# Mutational analysis of a minibinder against a DUF5663 protein

The target is a DUF5663 domain-containing protein from Mycobacteriaceae.

Target sequence: MLELDDAFLADVGLAELPATEKKSLLKHLDEELELRVGAALSDSLRDEQLREFESIINRDYETIVDWLEANAPEYRSDKIYQRMAASFVRVPEADLVCEYVSTKWLDVNCPDYKAVVARIFAELMVELHSDAPKLLGKLRS

Starting binder sequence: MNIKKYFKSFFKSLREADKIAKEYYKELKERGYPDYVRLFERLQEKYGNLPAVEQIQIYIGLYALLLKE

In silico complex, binder last:
Amino acid sequence: MLELDDAFLADVGLAELPATEKKSLLKHLDEELELRVGAALSDSLRDEQLREFESIINRDYETIVDWLEANAPEYRSDKIYQRMAASFVRVPEADLVCEYVSTKWLDVNCPDYKAVVARIFAELMVELHSDAPKLLGKLRS
Amino acid sequence: MNIKKYFKSFFKSLREADKIAKEYYKELKERGYPDYVRLFERLQEKYGNLPAVEQIQIYIGLYALLLKE
Repeated sequence: MLELDDAFLADVGLAELPATEKKSLLKHLDEELELRVGAALSDSLRDEQLREFESIINRDYETIVDWLEANAPEYRSDKIYQRMAASFVRVPEADLVCEYVSTKWLDVNCPDYKAVVARIFAELMVELHSDAPKLLGKLRS
Repeated sequence: MNIKKYFKSFFKSLREADKIAKEYYKELKERGYPDYVRLFERLQEKYGNLPAVEQIQIYIGLYALLLKE
């Protein structure tokens, strides 16, 4: 259970926060979690992987086509791709292909991202538990 | 687009997909197989105002969550 909610705040010693402050803090924690996960995933990759992925996400279609031929030459028969195309009918195929490749690239190159998420969530829990007296002290006035 | 910004967006999209999957969890497990028309409808109800790229990322996240686990 890795949700950032009121139960999470209670677990780190912040149950006493007013509801408005809880909502604001949870929004900040959501942003912090997302930022840290993004940085950690980026830091886990070799320079060659980073250059390849940067080309893909910036729509270098020579790289995208080469990657597809090497890693997913049957992509038009892939059920996920067919469902994407059937659902997103107003999206140009080039955009669908780019997003499909970006996602498959991540499956190949970032297979352990769940472990990264779990580690960062645990780090946030420790930090907040350590900071809870300070945060509650700010609310005394 | 830089890579750190992309990974932040990717992770955000997976978290939003997880929310949709939890709301639909019992129906999907009872079927034994996802109804992708209903999944797309739920995505559009909640996130239809987002850019198409972001909606696609959430959709792929739903597929990955429901088929891989």

All structures and binding changes described here are computational predictions, not experimental observations.

## Round 1

The binder receives L14K, R15D, F40M and Q57P. Originally, Leu14 touches target Tyr113, Arg15 forms salt bridges with target Asp30 and Glu34, Phe40 rests against target Ser87 and Phe88, and Gln57 hydrogen-bonds to target Glu99. Judged against the start, the set confers greatly diminished predicted binding and is discarded. No reliable pose emerges; charge repulsion at Asp15 and a proline within a helix are plausible causes.

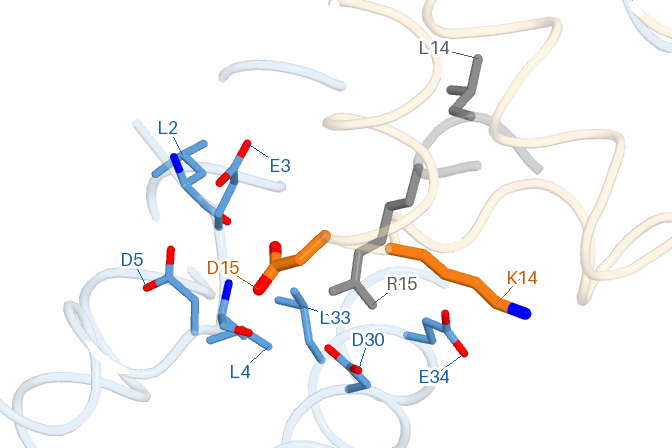
R15D and L14K overlaid on the earlier pose, with old side chains gray, new ones orange, and target residues including Asp30 and Glu34 blue. Each close-up shows one of several predicted models, with close polar atoms joined by dashes; the discussion ignores those that don't recur across predictions.

## Round 2

K8Y, F40I and V53K replace residues touching target Glu34, Ser87/Phe88 and Glu99, respectively. Their predicted effect on binding is a reduction, so they are dropped. Binder Tyr8 hydrogen-bonds to target Asp30 and Lys53 stays against target Glu99, but Ile40 only grazes target Ser87. Lost aromatic packing may contribute.

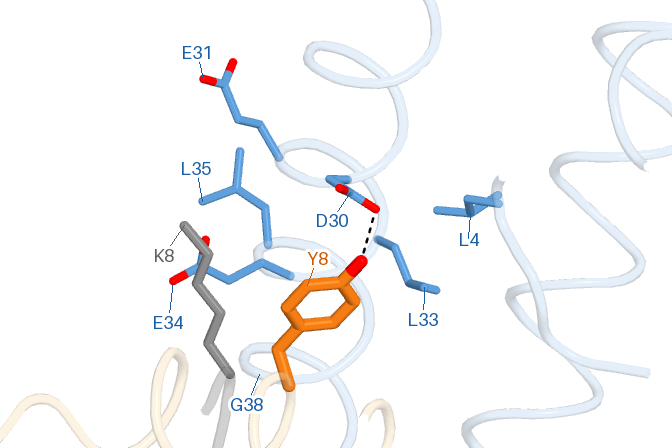
K8Y beside target Asp30, Leu33 and Glu34.

## Round 3

L67E replaces a leucine with no lasting target contact. The model expects binding to fall steeply, and the mutation is rejected. Binder Glu67 lies near target Asp78, suggesting repulsion between the carboxylates.

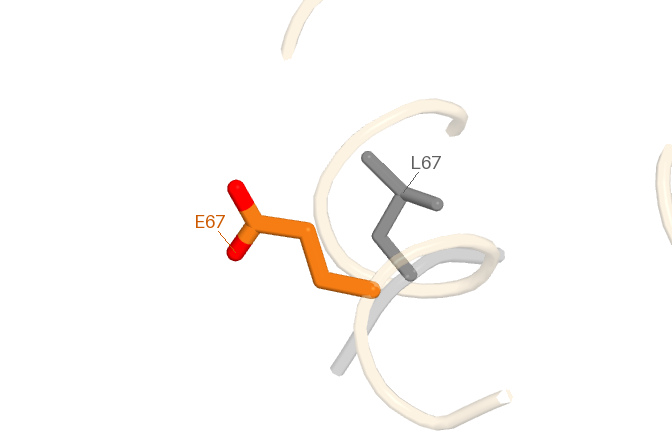
L67E, with no target residue near enough to show.

## Round 4

Q57Y, Y63D and A64R alter binder helix 3, where Gln57 bonds to target Glu99, Tyr63 touches target Ile80, and Ala64 has no steady partner. Given these mutations, the binder will likely bind far worse, so none is kept. The model cannot place it reliably, perhaps partly because aspartate suits the nonpolar target Ile80 poorly.

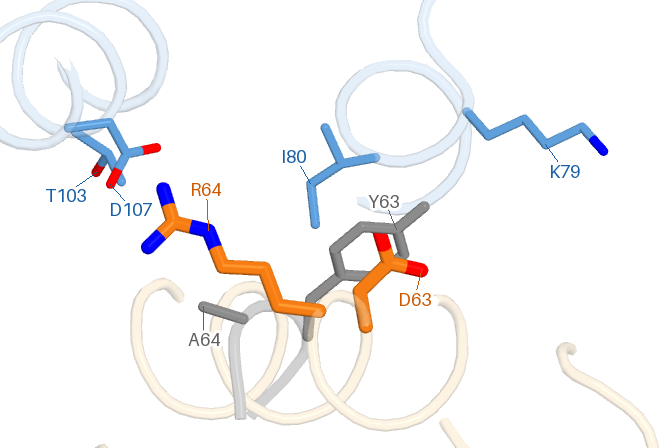
Y63D and A64R overlaid on the earlier pose, near target Ile80 and Asp107.

## Round 5

K8I, F40Y and A52L change residues that respectively touch target Glu34, touch Ser87/Phe88 and graze Val91. Owing to this set, the modelled complex weakens, and the starting design stands. Binder Ile8 meets target Gly38, Tyr40 keeps its predecessor's partners, and Leu52 engages target Val91. The pose shifts and binder Ile3 leaves target Phe53, which may outweigh these contacts.

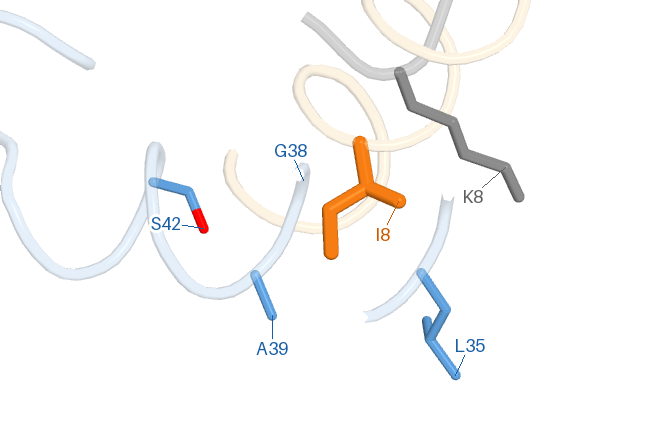
K8I near target Gly38 and Ser42, with the old binder overlaid on the new pose.

## Round 6

The mutations are N2P, Y6H, R15A and I60D. Beforehand, Asn2 grazes target Ile57, Tyr6 covers target Phe53 and Ile57, Arg15 pairs with target Asp30 and Glu34, and Ile60 contacts target Met84 and Thr103. Relative to the start, they confer sharply diminished predicted binding and are discarded. No dependable pose results; burying aspartate beside target Met84 could be costly.

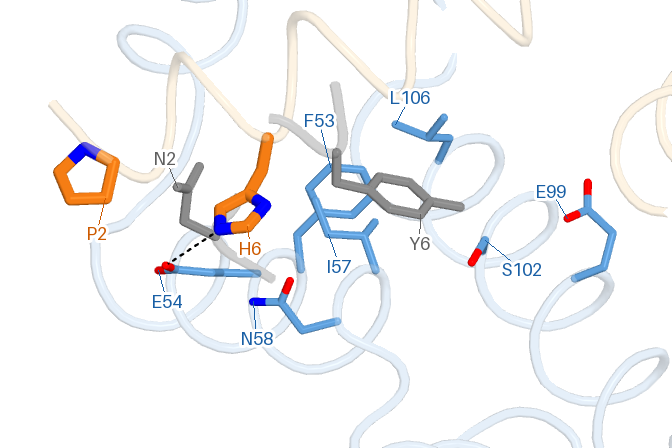
Y6H and N2P near target Phe53 and Ile57.

## Round 7

Y6W, K12T, F40T and E69D come together. Binder Tyr6, Lys12 and Phe40 touch target Phe53/Ile57, Glu34 and Ser87/Phe88, respectively; Glu69 has no steady partner. The computed effect is a reduction in binding, and the set is dropped. Trp6 additionally reaches target Ser102 and Leu106, but both threonines lose contact, possibly cancelling any benefit.

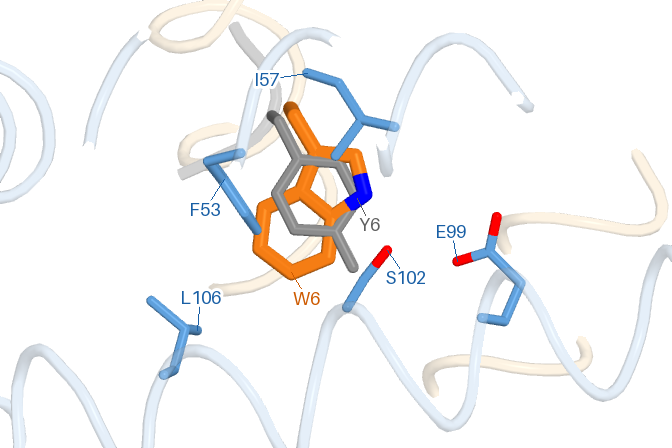
Y6W among target Phe53, Ile57, Ser102 and Leu106.

## Round 8

Y6K and K8Q replace residues touching target Phe53/Ile57 and Glu34, while A64R and L67F alter positions without steady contacts. The model expects binding to rise, making this the best design so far.

In a shifted pose, binder Lys6 and Arg64 form salt bridges with target Glu54 and Asp107, respectively. Gln8 hydrogen-bonds to target Ser42, and Phe67 lies against target Lys79, Ile80 and Arg83. Binder Lys4 also pairs with target Asp43. Better charge complementarity may explain the gain, although no mutation is isolated.

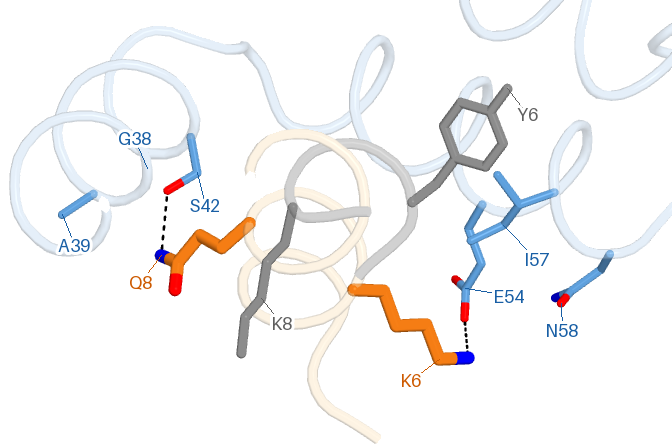
Y6K and K8Q near target Glu54 and Ser42, with the old binder overlaid on the new pose.

## Round 9

F7L, F10E, K19L and Y36M follow. Binder Phe7 fills a pocket including target Leu41, Leu45, Phe53, Trp105 and Leu106. Phe10 touches target Phe53 and Ser102, Lys19 pairs with target Asp30 and Glu34, and Tyr36 meets target Arg83. So mutated, the binder will likely bind much worse, and the set is rejected. With no trustworthy pose, an underfilled pocket and added negative charge are only possible explanations.

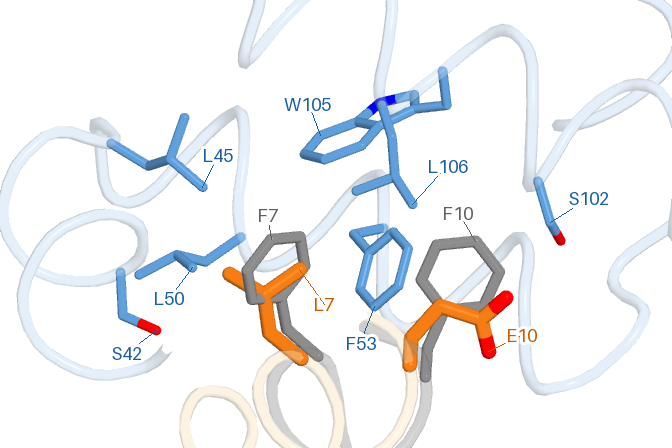
F7L and F10E near target Phe53, Trp105 and Leu106.

## Round 10

F67N removes the ring lying against target Lys79, Ile80 and Arg83. Owing to this mutation, the predicted complex strengthens, and the variant becomes the best design so far. Binder Asn67 makes no lasting contact, so the contacts do not readily explain the gain.

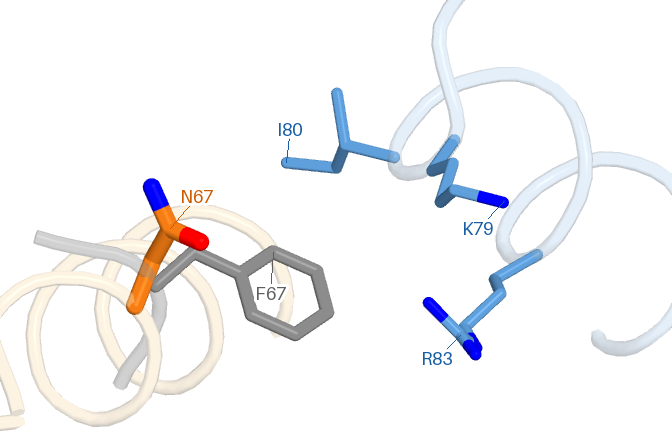
F67N beside target Lys79, Ile80 and Arg83.

## Round 11

I3F, R15A and Y36N replace residues contacting target Leu50/Glu54, Glu34/Val117 and Arg83, respectively. Judged against the best design so far, they confer greatly diminished predicted binding and are dropped. Binder Phe3 adds target Arg51, but Ala15 cannot form the salt bridge to target Glu34, and Asn36 scarcely reaches target Arg83. Either loss could contribute.

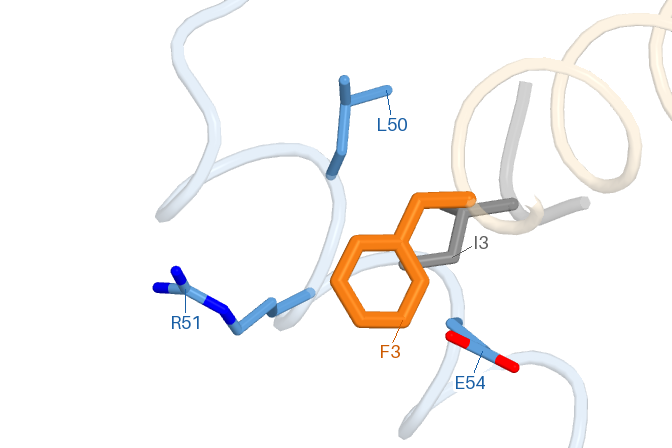
I3F beside target Leu50, Arg51 and Glu54.

## Round 12

F7L alone changes the helix 1 residue occupying the target's hydrophobic pocket. Its predicted effect is a large reduction in binding, so phenylalanine stays. Leucine retains target Leu41, Ser42 and Phe53 but misses Leu45, Trp105 and Leu106, suggesting that the pocket needs the larger aromatic ring.

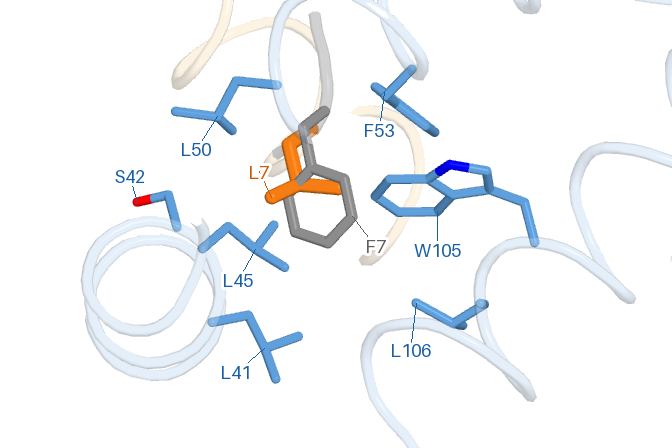
F7L among target Leu41, Leu45, Phe53, Trp105 and Leu106.

## Round 13

K6Y and R64A replace the salt-bridge partners of target Glu54 and Asp107; Y59L and I60R replace residues against target Met84/Phe88 and Ile80/Met84. The model expects binding to fall sharply, and none is retained. Both bridges vanish, binder Leu59 keeps only target Phe88, and Arg60 brings charge against target Met84. The penalty may be shared.

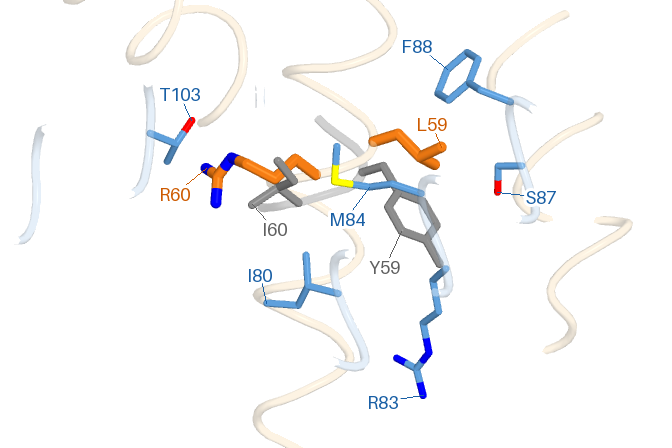
I60R and Y59L near target Met84, Phe88 and Thr103.

## Round 14

K4S shortens a helix 1 lysine that touches target Ser42 and Leu50 and pairs with Asp43. Given serine, the binder will likely bind far worse, so lysine remains. Ser4 merely brushes target Ser42, suggesting that lysine's charge, its long aliphatic stem, or both matter.

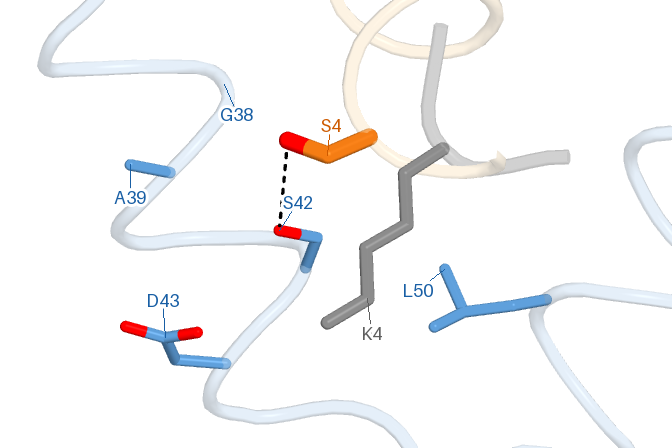
K4S near target Ser42, Asp43 and Leu50.

## Round 15

K4S returns with F40L and R64N, replacing partners of target Asp43, Ser87/Phe88 and Asp107, respectively. With these mutations, the modelled complex weakens greatly, and they are discarded. Binder Ser4 and Asn64 make only glancing contacts, while Leu40 loses target Phe88. Given the previous round, K4S may account for much of the loss.

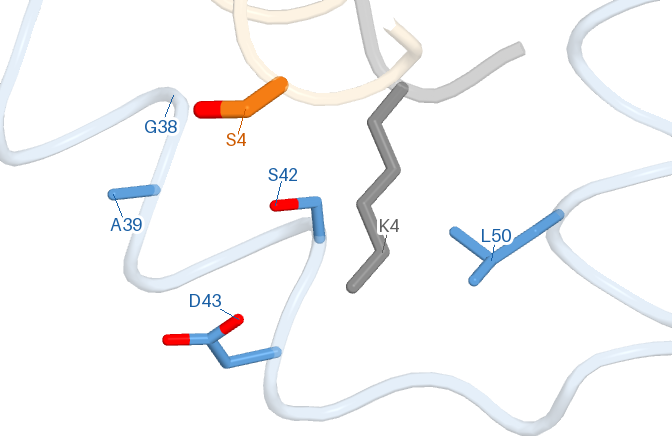
K4S beside target Gly38, Ala39, Ser42 and Asp43.

## Round 16

The mutations are F11L, Y36V, F40V and V53P. Binder Phe11 contacts target Val37, Leu41, Leu106 and Tyr113; the others touch target Arg83, Ser87/Phe88 and Glu99, respectively. Against the best design so far, the set confers diminished predicted binding and is dropped. Binder Val36 and Pro53 keep their partners, but Leu11 loses target Val37 and Tyr113, and Val40 loses target Phe88. Reduced hydrophobic packing is a possible cause.

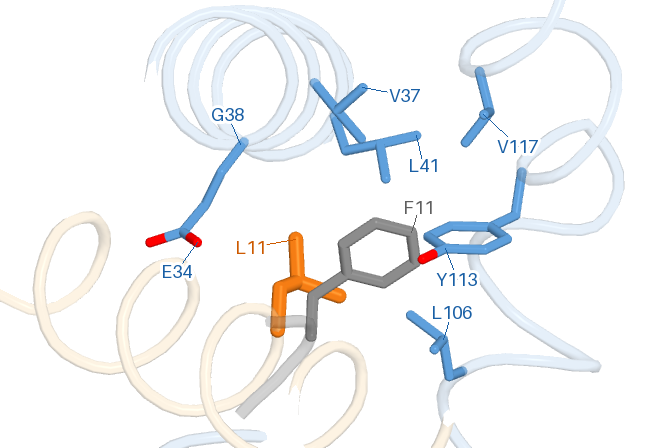
F11L among target Val37, Leu41, Leu106 and Tyr113.

## Round 17

V53F enlarges a helix 3 residue resting on target Glu99. The computed effect is a large reduction in binding, so valine stays. The new ring still touches target Glu99; its bulk may fit poorly, but the contacts leave the loss unexplained.

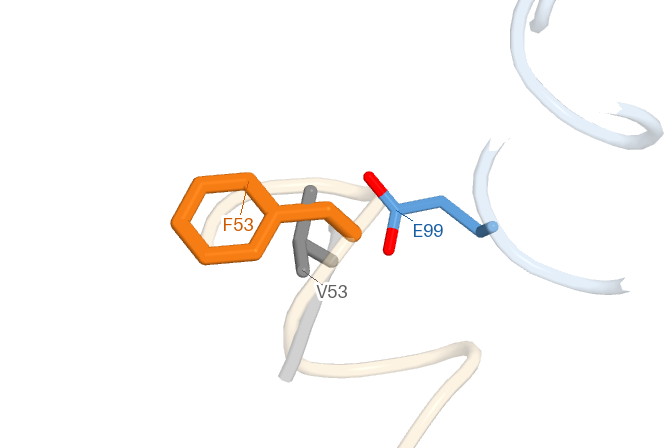
V53F beside target Glu99.

## Round 18

F10K, Y63L and R64H replace residues contacting target Phe53/Ser102, Lys79/Ile80 and Asp107, respectively. The model expects binding to rise, and all three are carried forward. Binder Lys10 lies along target Phe53 and Ile57 and forms a salt bridge with Glu99. Binder Leu63 and His64 both touch target Ile80, although the bridge to target Asp107 is gone. Lysine's combination of packing and charge pairing may help, but its contribution is not isolated.

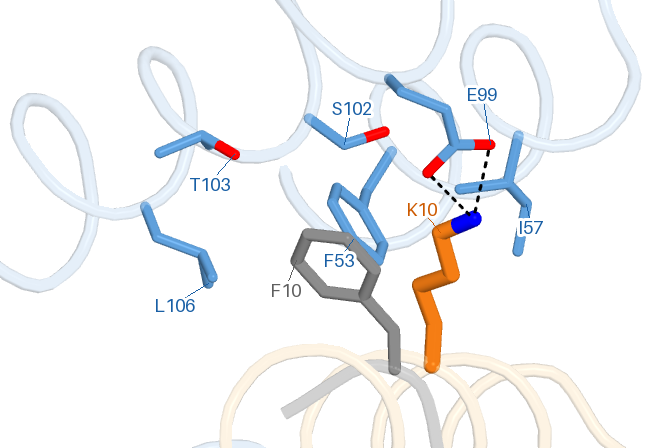
F10K near target Phe53, Ile57 and Glu99.

## Round 19

F11I replaces the ring against target Val37, Leu41, Leu106 and Tyr113. Given isoleucine, the binder will likely bind about as well, and the mutation is not adopted. Ile11 retains only target Leu106, but binder Arg15 now reaches target Val37 and Tyr113, perhaps compensating.

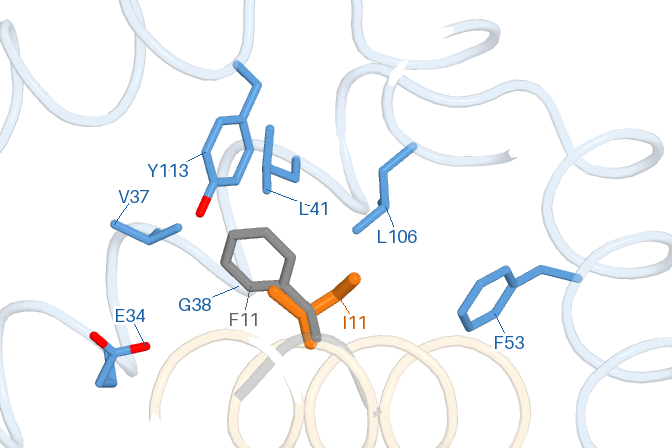
F11I among target Val37, Leu41, Leu106 and Tyr113.

## The final design and the target's preferences

The best design overall comes from round 18. It carries Y6K, K8Q, F10K, Y63L, A64H and L67N, and is predicted to bind far better than the start, with a confidently modelled interface.

Final binder sequence: MNIKKKFQSKFKSLREADKIAKEYYKELKERGYPDYVRLFERLQEKYGNLPAVEQIQIYIGLLHLLNKE

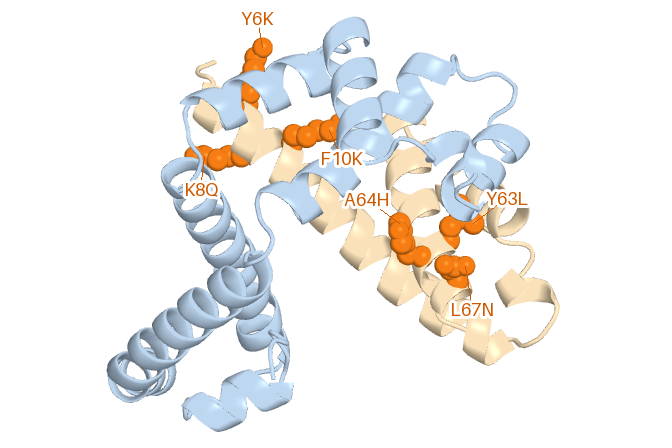
The final complex, with the target pale blue, the binder pale orange and mutated side chains as orange spheres.

The predictions favor a hydrophobic anchor flanked by positive charge on binder helix 1. Single mutations most clearly support Phe7, in the pocket lined by target Phe53, Trp105 and Leu106, and Lys4, against target Asp43. Combined mutations suggest that binder Lys6, Lys10, Arg15 and Lys19 suit the target's acidic Glu54, Glu99, Glu34 and Asp30, and that Gln8 suits target Ser42. Binder position 11 accepts phenylalanine or isoleucine.

Elsewhere, the predictions favor nonpolar packing over target Ile80, Met84 and Phe88, supplied by binder Phe40, Ile56, Tyr59, Ile60 and Leu63, although none is tested alone. Binder position 53 prefers valine to phenylalanine, and position 67 does best with neutral, polar asparagine. The changes to avoid are shortening binder residues 4 or 7, placing an acid near target Asp78 and, less certainly, charging binder position 60 or replacing Phe40.